# Tuning a minibinder for a DUF2129 domain-containing protein

The target is a DUF2129 domain-containing protein from Thermoactinomycetaceae, and the sequence used here may be one domain of it. The binding site is mostly a face of β-strands rich in aromatic side chains, bordered by loops carrying several positive charges.

Target sequence: MSIEIAERLGLAVWVKDLKAARSLGRMGNIHYVSKRLKYVFLYIDGRKADRMIPRIERMPFVTRVERSLRRELATEFHS

Starting binder, 86 residues: MSKLQKAFIKYVKAYENGSSKIEKILDEVFLAFLRKKSPPSDLDFLMVPAAVYLFNGKISSTVKNYKNKKEVLKLAKKLVKLIKSQ

Structure prediction before any mutation:
């Protein structure tokens, strides 16, 4: 698509420690840091998601990664 | 009206009213965006960074050309009008 926004994937990265979460800026464009719920919202290149998300999930300070539906439409909604 | 659209309208009203609940409502906006059952539209992509900019002035690639909250609030109000006209 010609619009850069349409190709991005939104991620919420849930963290134990917000101080360490700044390193996520190397993985994508940090949009927001929720101190209340302890997550970092960032956009990544959706084409790199299959590589990037497991790397983020392996970081010691990360509890889980929740992604928007952009790249998983075929598998998530058979319910 | 989608959960994201409802949360965004609530957020804009909370911002204008100086509500103490604004951070909680901002989280509602983000979670509704992440959990949409369909791909986010261009309108949906504008709601999220507009809400963040109003909250803390953090510039994103989507709103990087908006240098003040008045301009972003005008955008947010236009988005609210578009949502309500559907």

Every structure and every effect on binding described here is predicted by computation rather than measured.

The binder's helix 2 lies across target Y32, Y39 and F41, while helix 3 reaches target H31 and Y43. Each variant is made from the best design so far, called the baseline, and compared with it.

## 1. K37F/V52M

Predicted affinity decreases with K37F/V52M. In the baseline, the binder's loop residue K37 only grazes target L69, and V52 in helix 3 rests against target H31. The mutations replace a charge with an aromatic ring and a compact side chain with a long, flexible one. The variant cannot be placed reliably on the target, so its contacts are unknown, and neither mutation can be blamed alone. Both are dropped.

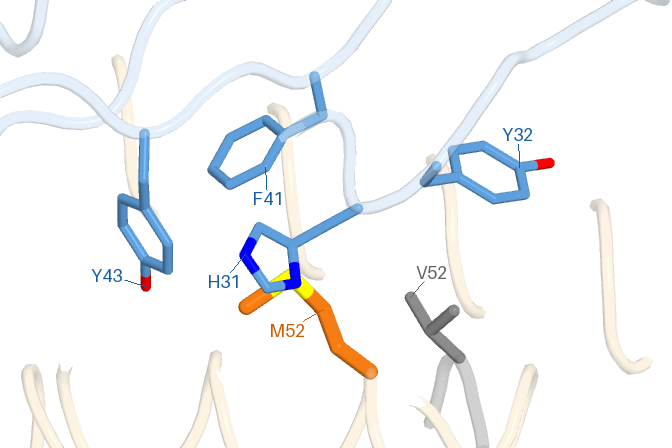
V52M with target H31, Y32, F41 and Y43, showing the old side chain in gray, the new one in orange and target residues in blue. Each close-up shows one of several predicted models, with close polar atoms joined by dashes; the description keeps to bonds found in a majority of the models.

## 2. L34Y/V48L

L34Y/V48L also decreases predicted affinity. Binder L34, in helix 2, nestles among target L11, A12, F41, R67 and S68, while V48 in helix 3 lightly brushes target F41 and Y43. Both replacements are larger, so crowding is plausible. That remains a guess, since the mutations come together and yield no trustworthy model of the complex. The baseline stands.

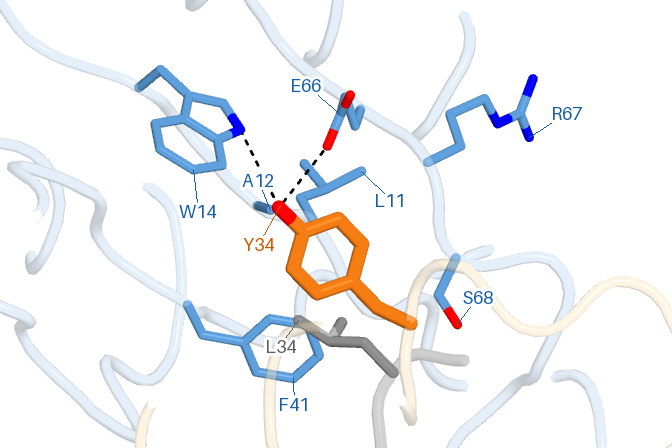
L34Y among target L11, A12, F41, R67 and S68.

## 3. L31E

With L31E, predicted affinity decreases sharply. The binder's leucine, in helix 2, lies against the ring of target W14. No dependable binding arrangement emerges for the variant, but glutamate probably sacrifices that hydrophobic contact and brings a charge that is costly to shield from water. L31 stays.

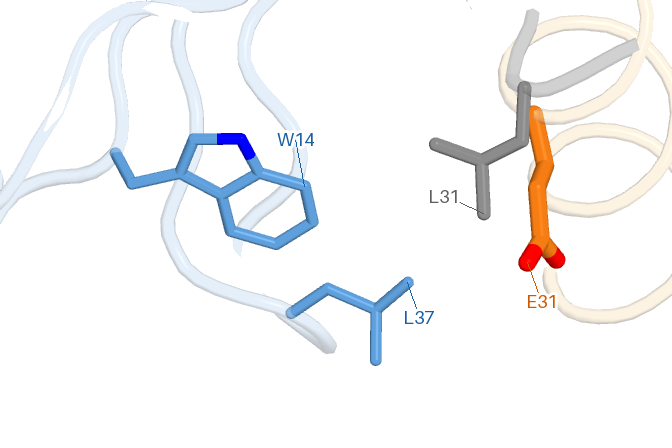
L31E near target W14 and L37, with the variant laid onto the baseline's pose.

## 4. R35H

R35H leaves predicted affinity about the same. Binder R35, in helix 2, forms a salt bridge with target E66 but also sits near the positive charge of target R64. Histidine makes only glancing contact with E66, and binder L34 loses its contacts with target L11 and F41. Relief from the repulsion may offset these losses. The baseline keeps R35.

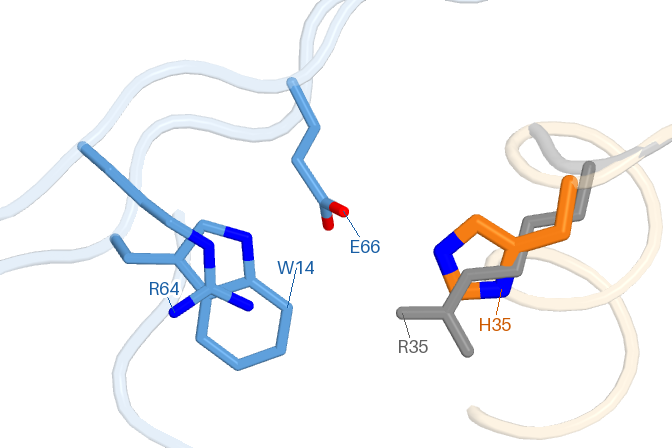
R35H beside target W14, R64 and E66.

## 5. D27V

D27V brings a large decrease in predicted affinity. From helix 2, binder D27 hydrogen-bonds to target S34 and Y39, forms a salt bridge with R36, and fits against L37 and Y39. A valine side chain can supply none of those polar interactions. Their loss is the likely cause, although the variant's position on the target is uncertain. D27 is retained.

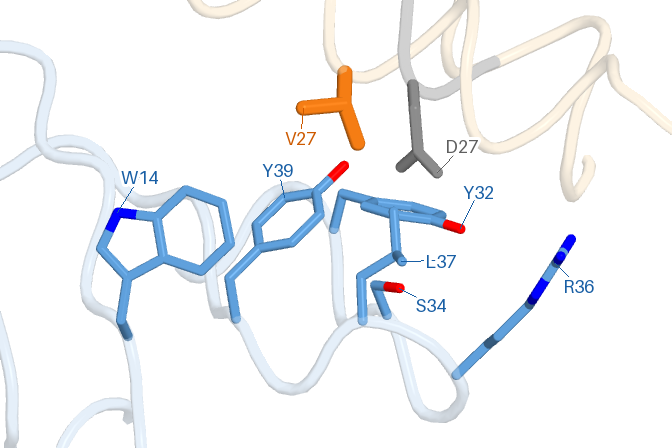
D27V with target Y32, S34, R36, L37 and Y39.

## 6. F30I

Predicted affinity increases greatly with F30I. This helix 2 position faces target Y32, Y39 and F41, and isoleucine touches the same residues as phenylalanine. Binder V48 also settles against target F41.

An aromatic patch does not necessarily need an aromatic partner. The smaller, branched side chain may fit between the rings better and let helix 3 sit closer, though the contacts alone do not explain so large a gain. F30I enters the baseline.

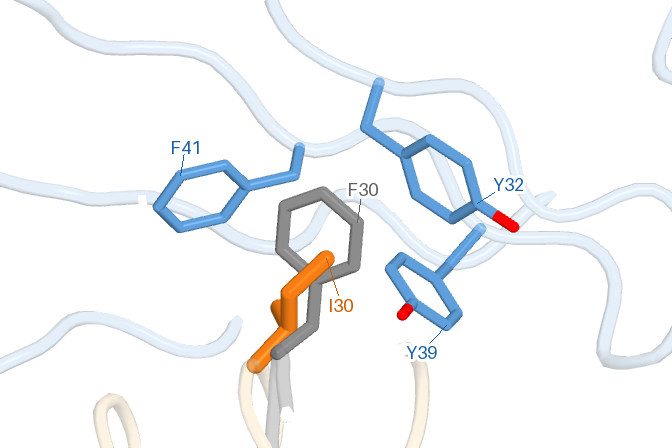
F30I facing target Y32, Y39 and F41.

## 7. F45Y

F45Y makes little difference to predicted affinity. In the current baseline, binder F45 in helix 3 contacts target I5 and R71. Tyrosine keeps only the R71 contact, and binder K58 loses a hydrogen bond to the backbone of target I30. The position seems to accept either ring, with no net benefit from the hydroxyl, so F45 remains.

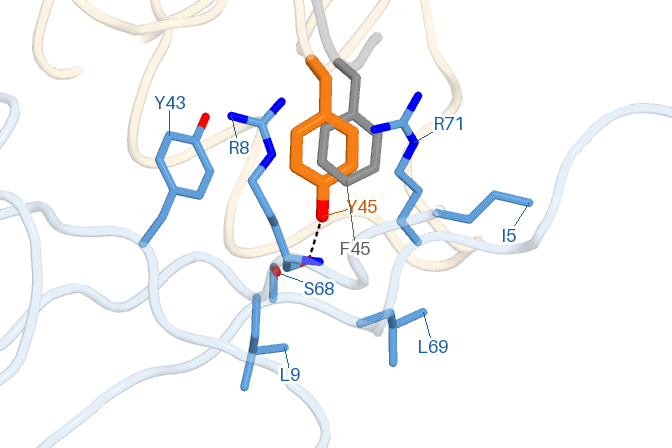
F45Y near target I5, R8, Y43 and R71.

## 8. L26I

Predicted affinity holds steady with L26I. Both side chains lean on target Y32 from the binder's helix 2. They have the same size and similar hydrophobicity, and this contact appears indifferent to where the chain branches. The mutation is not carried forward.

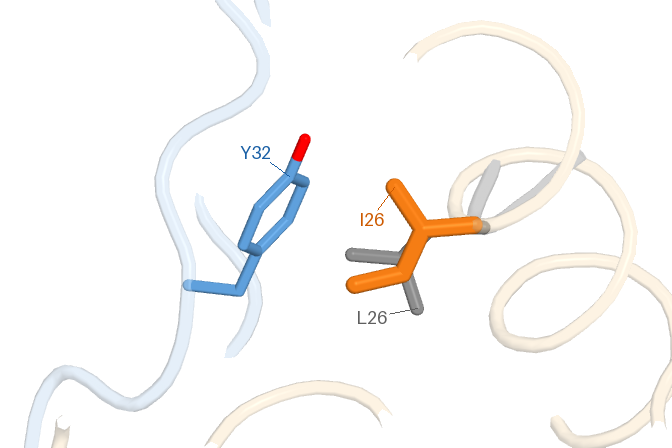
L26I next to target Y32.

## 9. E23R

E23R decreases predicted affinity steeply. Binder E23, in helix 2, makes only faint contact with target Y32, K35 and R36. Charges act at a distance, however, and arginine would turn an attraction to K35 and R36 into repulsion. That reading is tentative because the variant has no reliable bound model. Still, a lightly contacting residue is not automatically free to change, and E23 is kept.

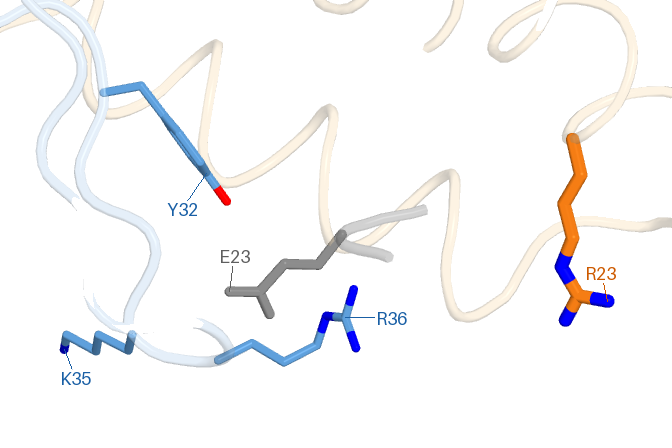
E23R near target Y32, K35 and R36, with the variant superimposed on the baseline's pose.

## 10. K24M

With K24M, predicted affinity is essentially unchanged. Lysine and methionine at this helix 2 position both lie along target R36, and binder D27 gains a hydrogen bond to target Y32. Removing a positive charge beside arginine sounds helpful, but the contact may rely mostly on the nonpolar stretch that both side chains offer. K24 stays.

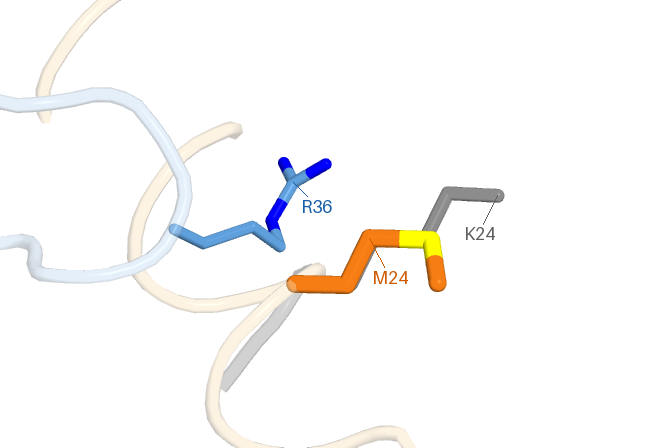
K24M alongside target R36.

## 11. L31W/D42E

A large decrease in predicted affinity follows L31W/D42E. Tryptophan at binder position 31 keeps the contact with target W14 and spreads onto A12, Y39 and E66. In helix 3, binder D42 has a salt bridge with target R71, whereas the longer glutamate finds no lasting partner.

Binder E23 gains a hydrogen bond to target Y32, but binder F33, L34 and R35 lose close contact with target S68, A12 and E66, respectively. The bulky ring may displace its neighbors, the missing salt bridge may matter, or both. Neither mutation is kept.

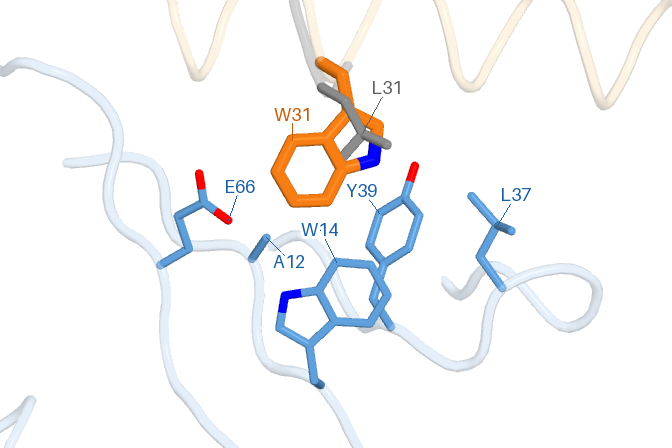
L31W among target A12, W14, L37, Y39 and E66.

## 12. S61P

S61P has no appreciable effect on predicted affinity. The binder's loop serine skims target I5 and R8, while proline sits more firmly against R8. Binder D27 and N56 gain hydrogen bonds to target Y32 and the H31 backbone, respectively, and binder L31 reaches target Y39. Meanwhile, binder F33 loses target F41, and both D42 and F45 lose their interactions with target R71. These shifts may cancel out, and S61 remains.

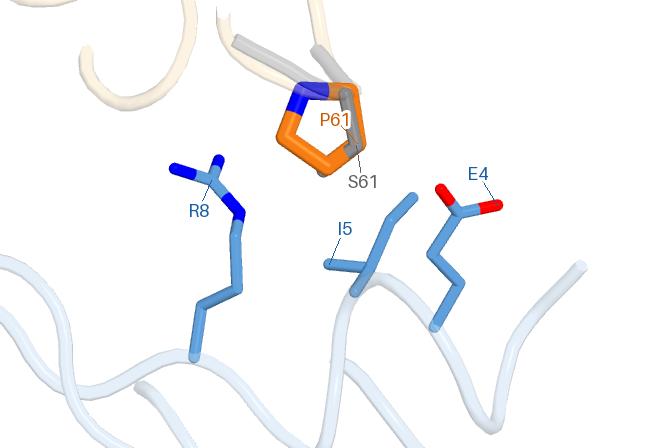
S61P near target E4, I5 and R8.

## 13. V52I

V52I increases predicted affinity. Valine in the binder's helix 3 contacts target H31, and isoleucine extends that contact to Y32 and F41, although binder K58 slips off H31. The extra carbon probably fills space beside the aromatic patch while preserving valine's branched shape. Methionine lacks that shape, but it was tried only with K37F, so the comparison is loose. V52I joins F30I in the baseline.

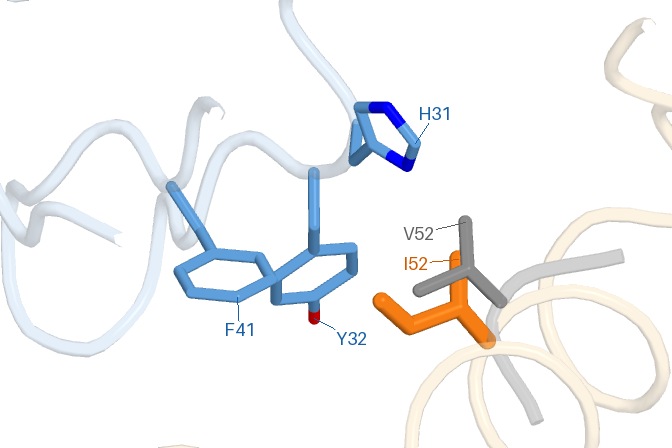
V52I facing target H31, Y32 and F41.

## 14. S38T

Predicted affinity decreases with S38T. Serine and threonine in this binder loop both just brush target L69. Elsewhere, binder D27 and N56 gain hydrogen bonds to target Y32 and the H31 backbone, and binder K58 returns to H31. These contacts do not explain the decrease. The baseline is unchanged.

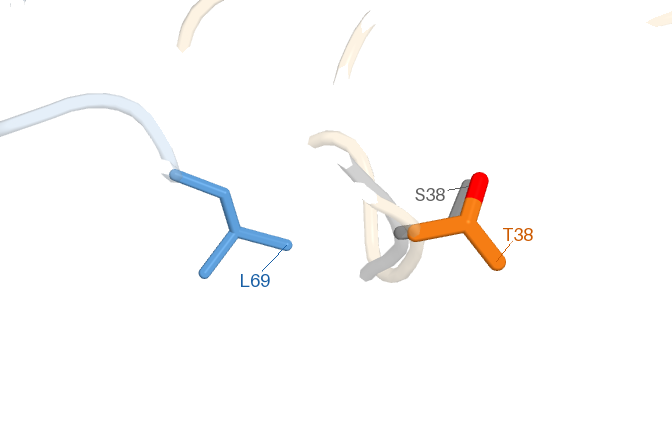
S38T beside target L69.

## 15. S38T/P49D

For S38T/P49D, predicted affinity increases. Binder T38 still only grazes target L69. In helix 3, P49 has no consistent target contact, but D49 forms a salt bridge with target R8 and both touches and hydrogen-bonds to Y43. Binder P39 also meets target L69 and R70, and binder D27 gains a hydrogen bond to target Y32.

Because S38T alone is unfavorable on the same baseline, the gain points to P49D. Its new polar contacts are the likely reason, and removing a proline may also steady the helix. P49D is not tested alone, and both mutations are carried forward.

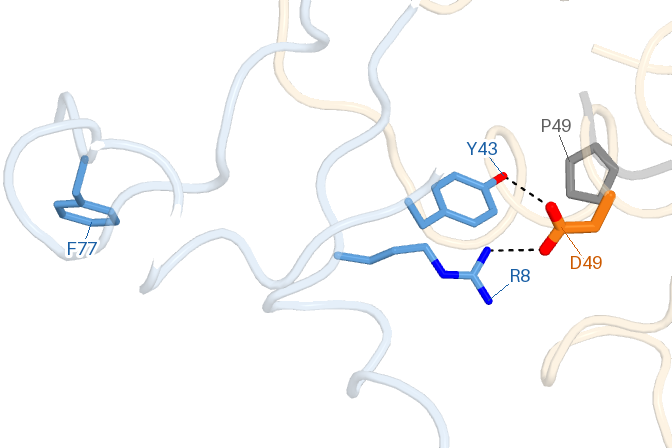
P49D with target R8, Y43 and F77.

## 16. V48A

Predicted affinity stays about level with V48A. Binder V48 rests on target F41, whereas alanine only just reaches Y43, and binder F33 loses contact with target S68. The valine may be dispensable because binder I30, L34 and I52 already cover F41. The baseline keeps V48.

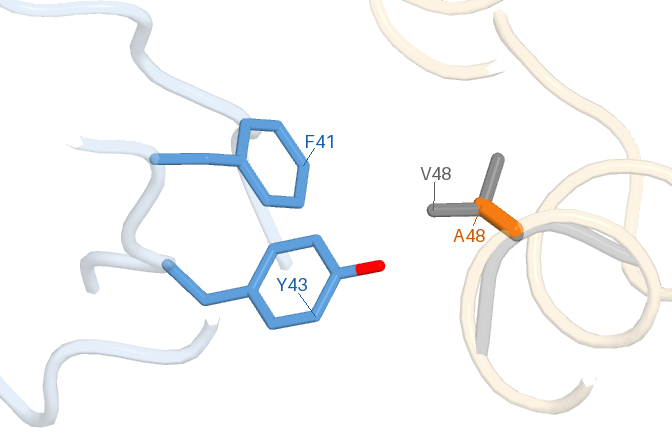
V48A near target F41 and Y43.

## The resulting design and the target's preferences

The best design is variant 15, carrying F30I/S38T/P49D/V52I. Its predicted affinity is far higher than that of the start, and its interface is modelled with confidence.

Final binder: MSKLQKAFIKYVKAYENGSSKIEKILDEVILAFLRKKTPPSDLDFLMVDAAIYLFNGKISSTVKNYKNKKEVLKLAKKLVKLIKSQ

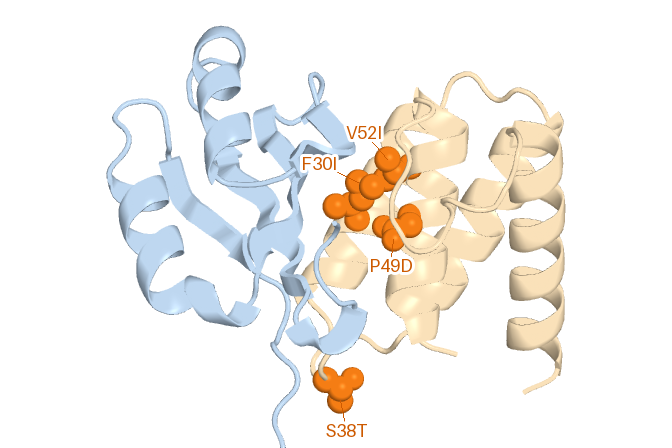
The whole final complex, with the target in pale blue, the binder in pale orange and side chains that differ from the start as orange spheres.

The predictions favor medium-sized aliphatic side chains over the target's strands. Binder I30 meets target Y32, Y39 and F41, and binder I52 spans target H31, Y32 and F41. Binder L31 covers target W14, while L34 fits beside target L11 and A12. Fit seems to count for more than bulk, since position 30 benefits from shrinking and position 52 from growing.

Around that center, they favor acidic residues facing the target's positive charges and hydroxyl groups. Binder D27 engages target S34, R36 and Y39, D49 pairs with target R8 and Y43, and E23 lies near target K35 and R36. Binder D42 bridges to target R71, although its contribution is not isolated. The substitutions tried singly at binder positions 24, 26, 35, 45, 48 and 61 make little difference.

The predictions argue against arginine at binder position 23, valine at 27, glutamate at 31 and S38T on its own. Large aromatics at 31, 34 and 37 also deserve caution, though each appears only alongside another mutation.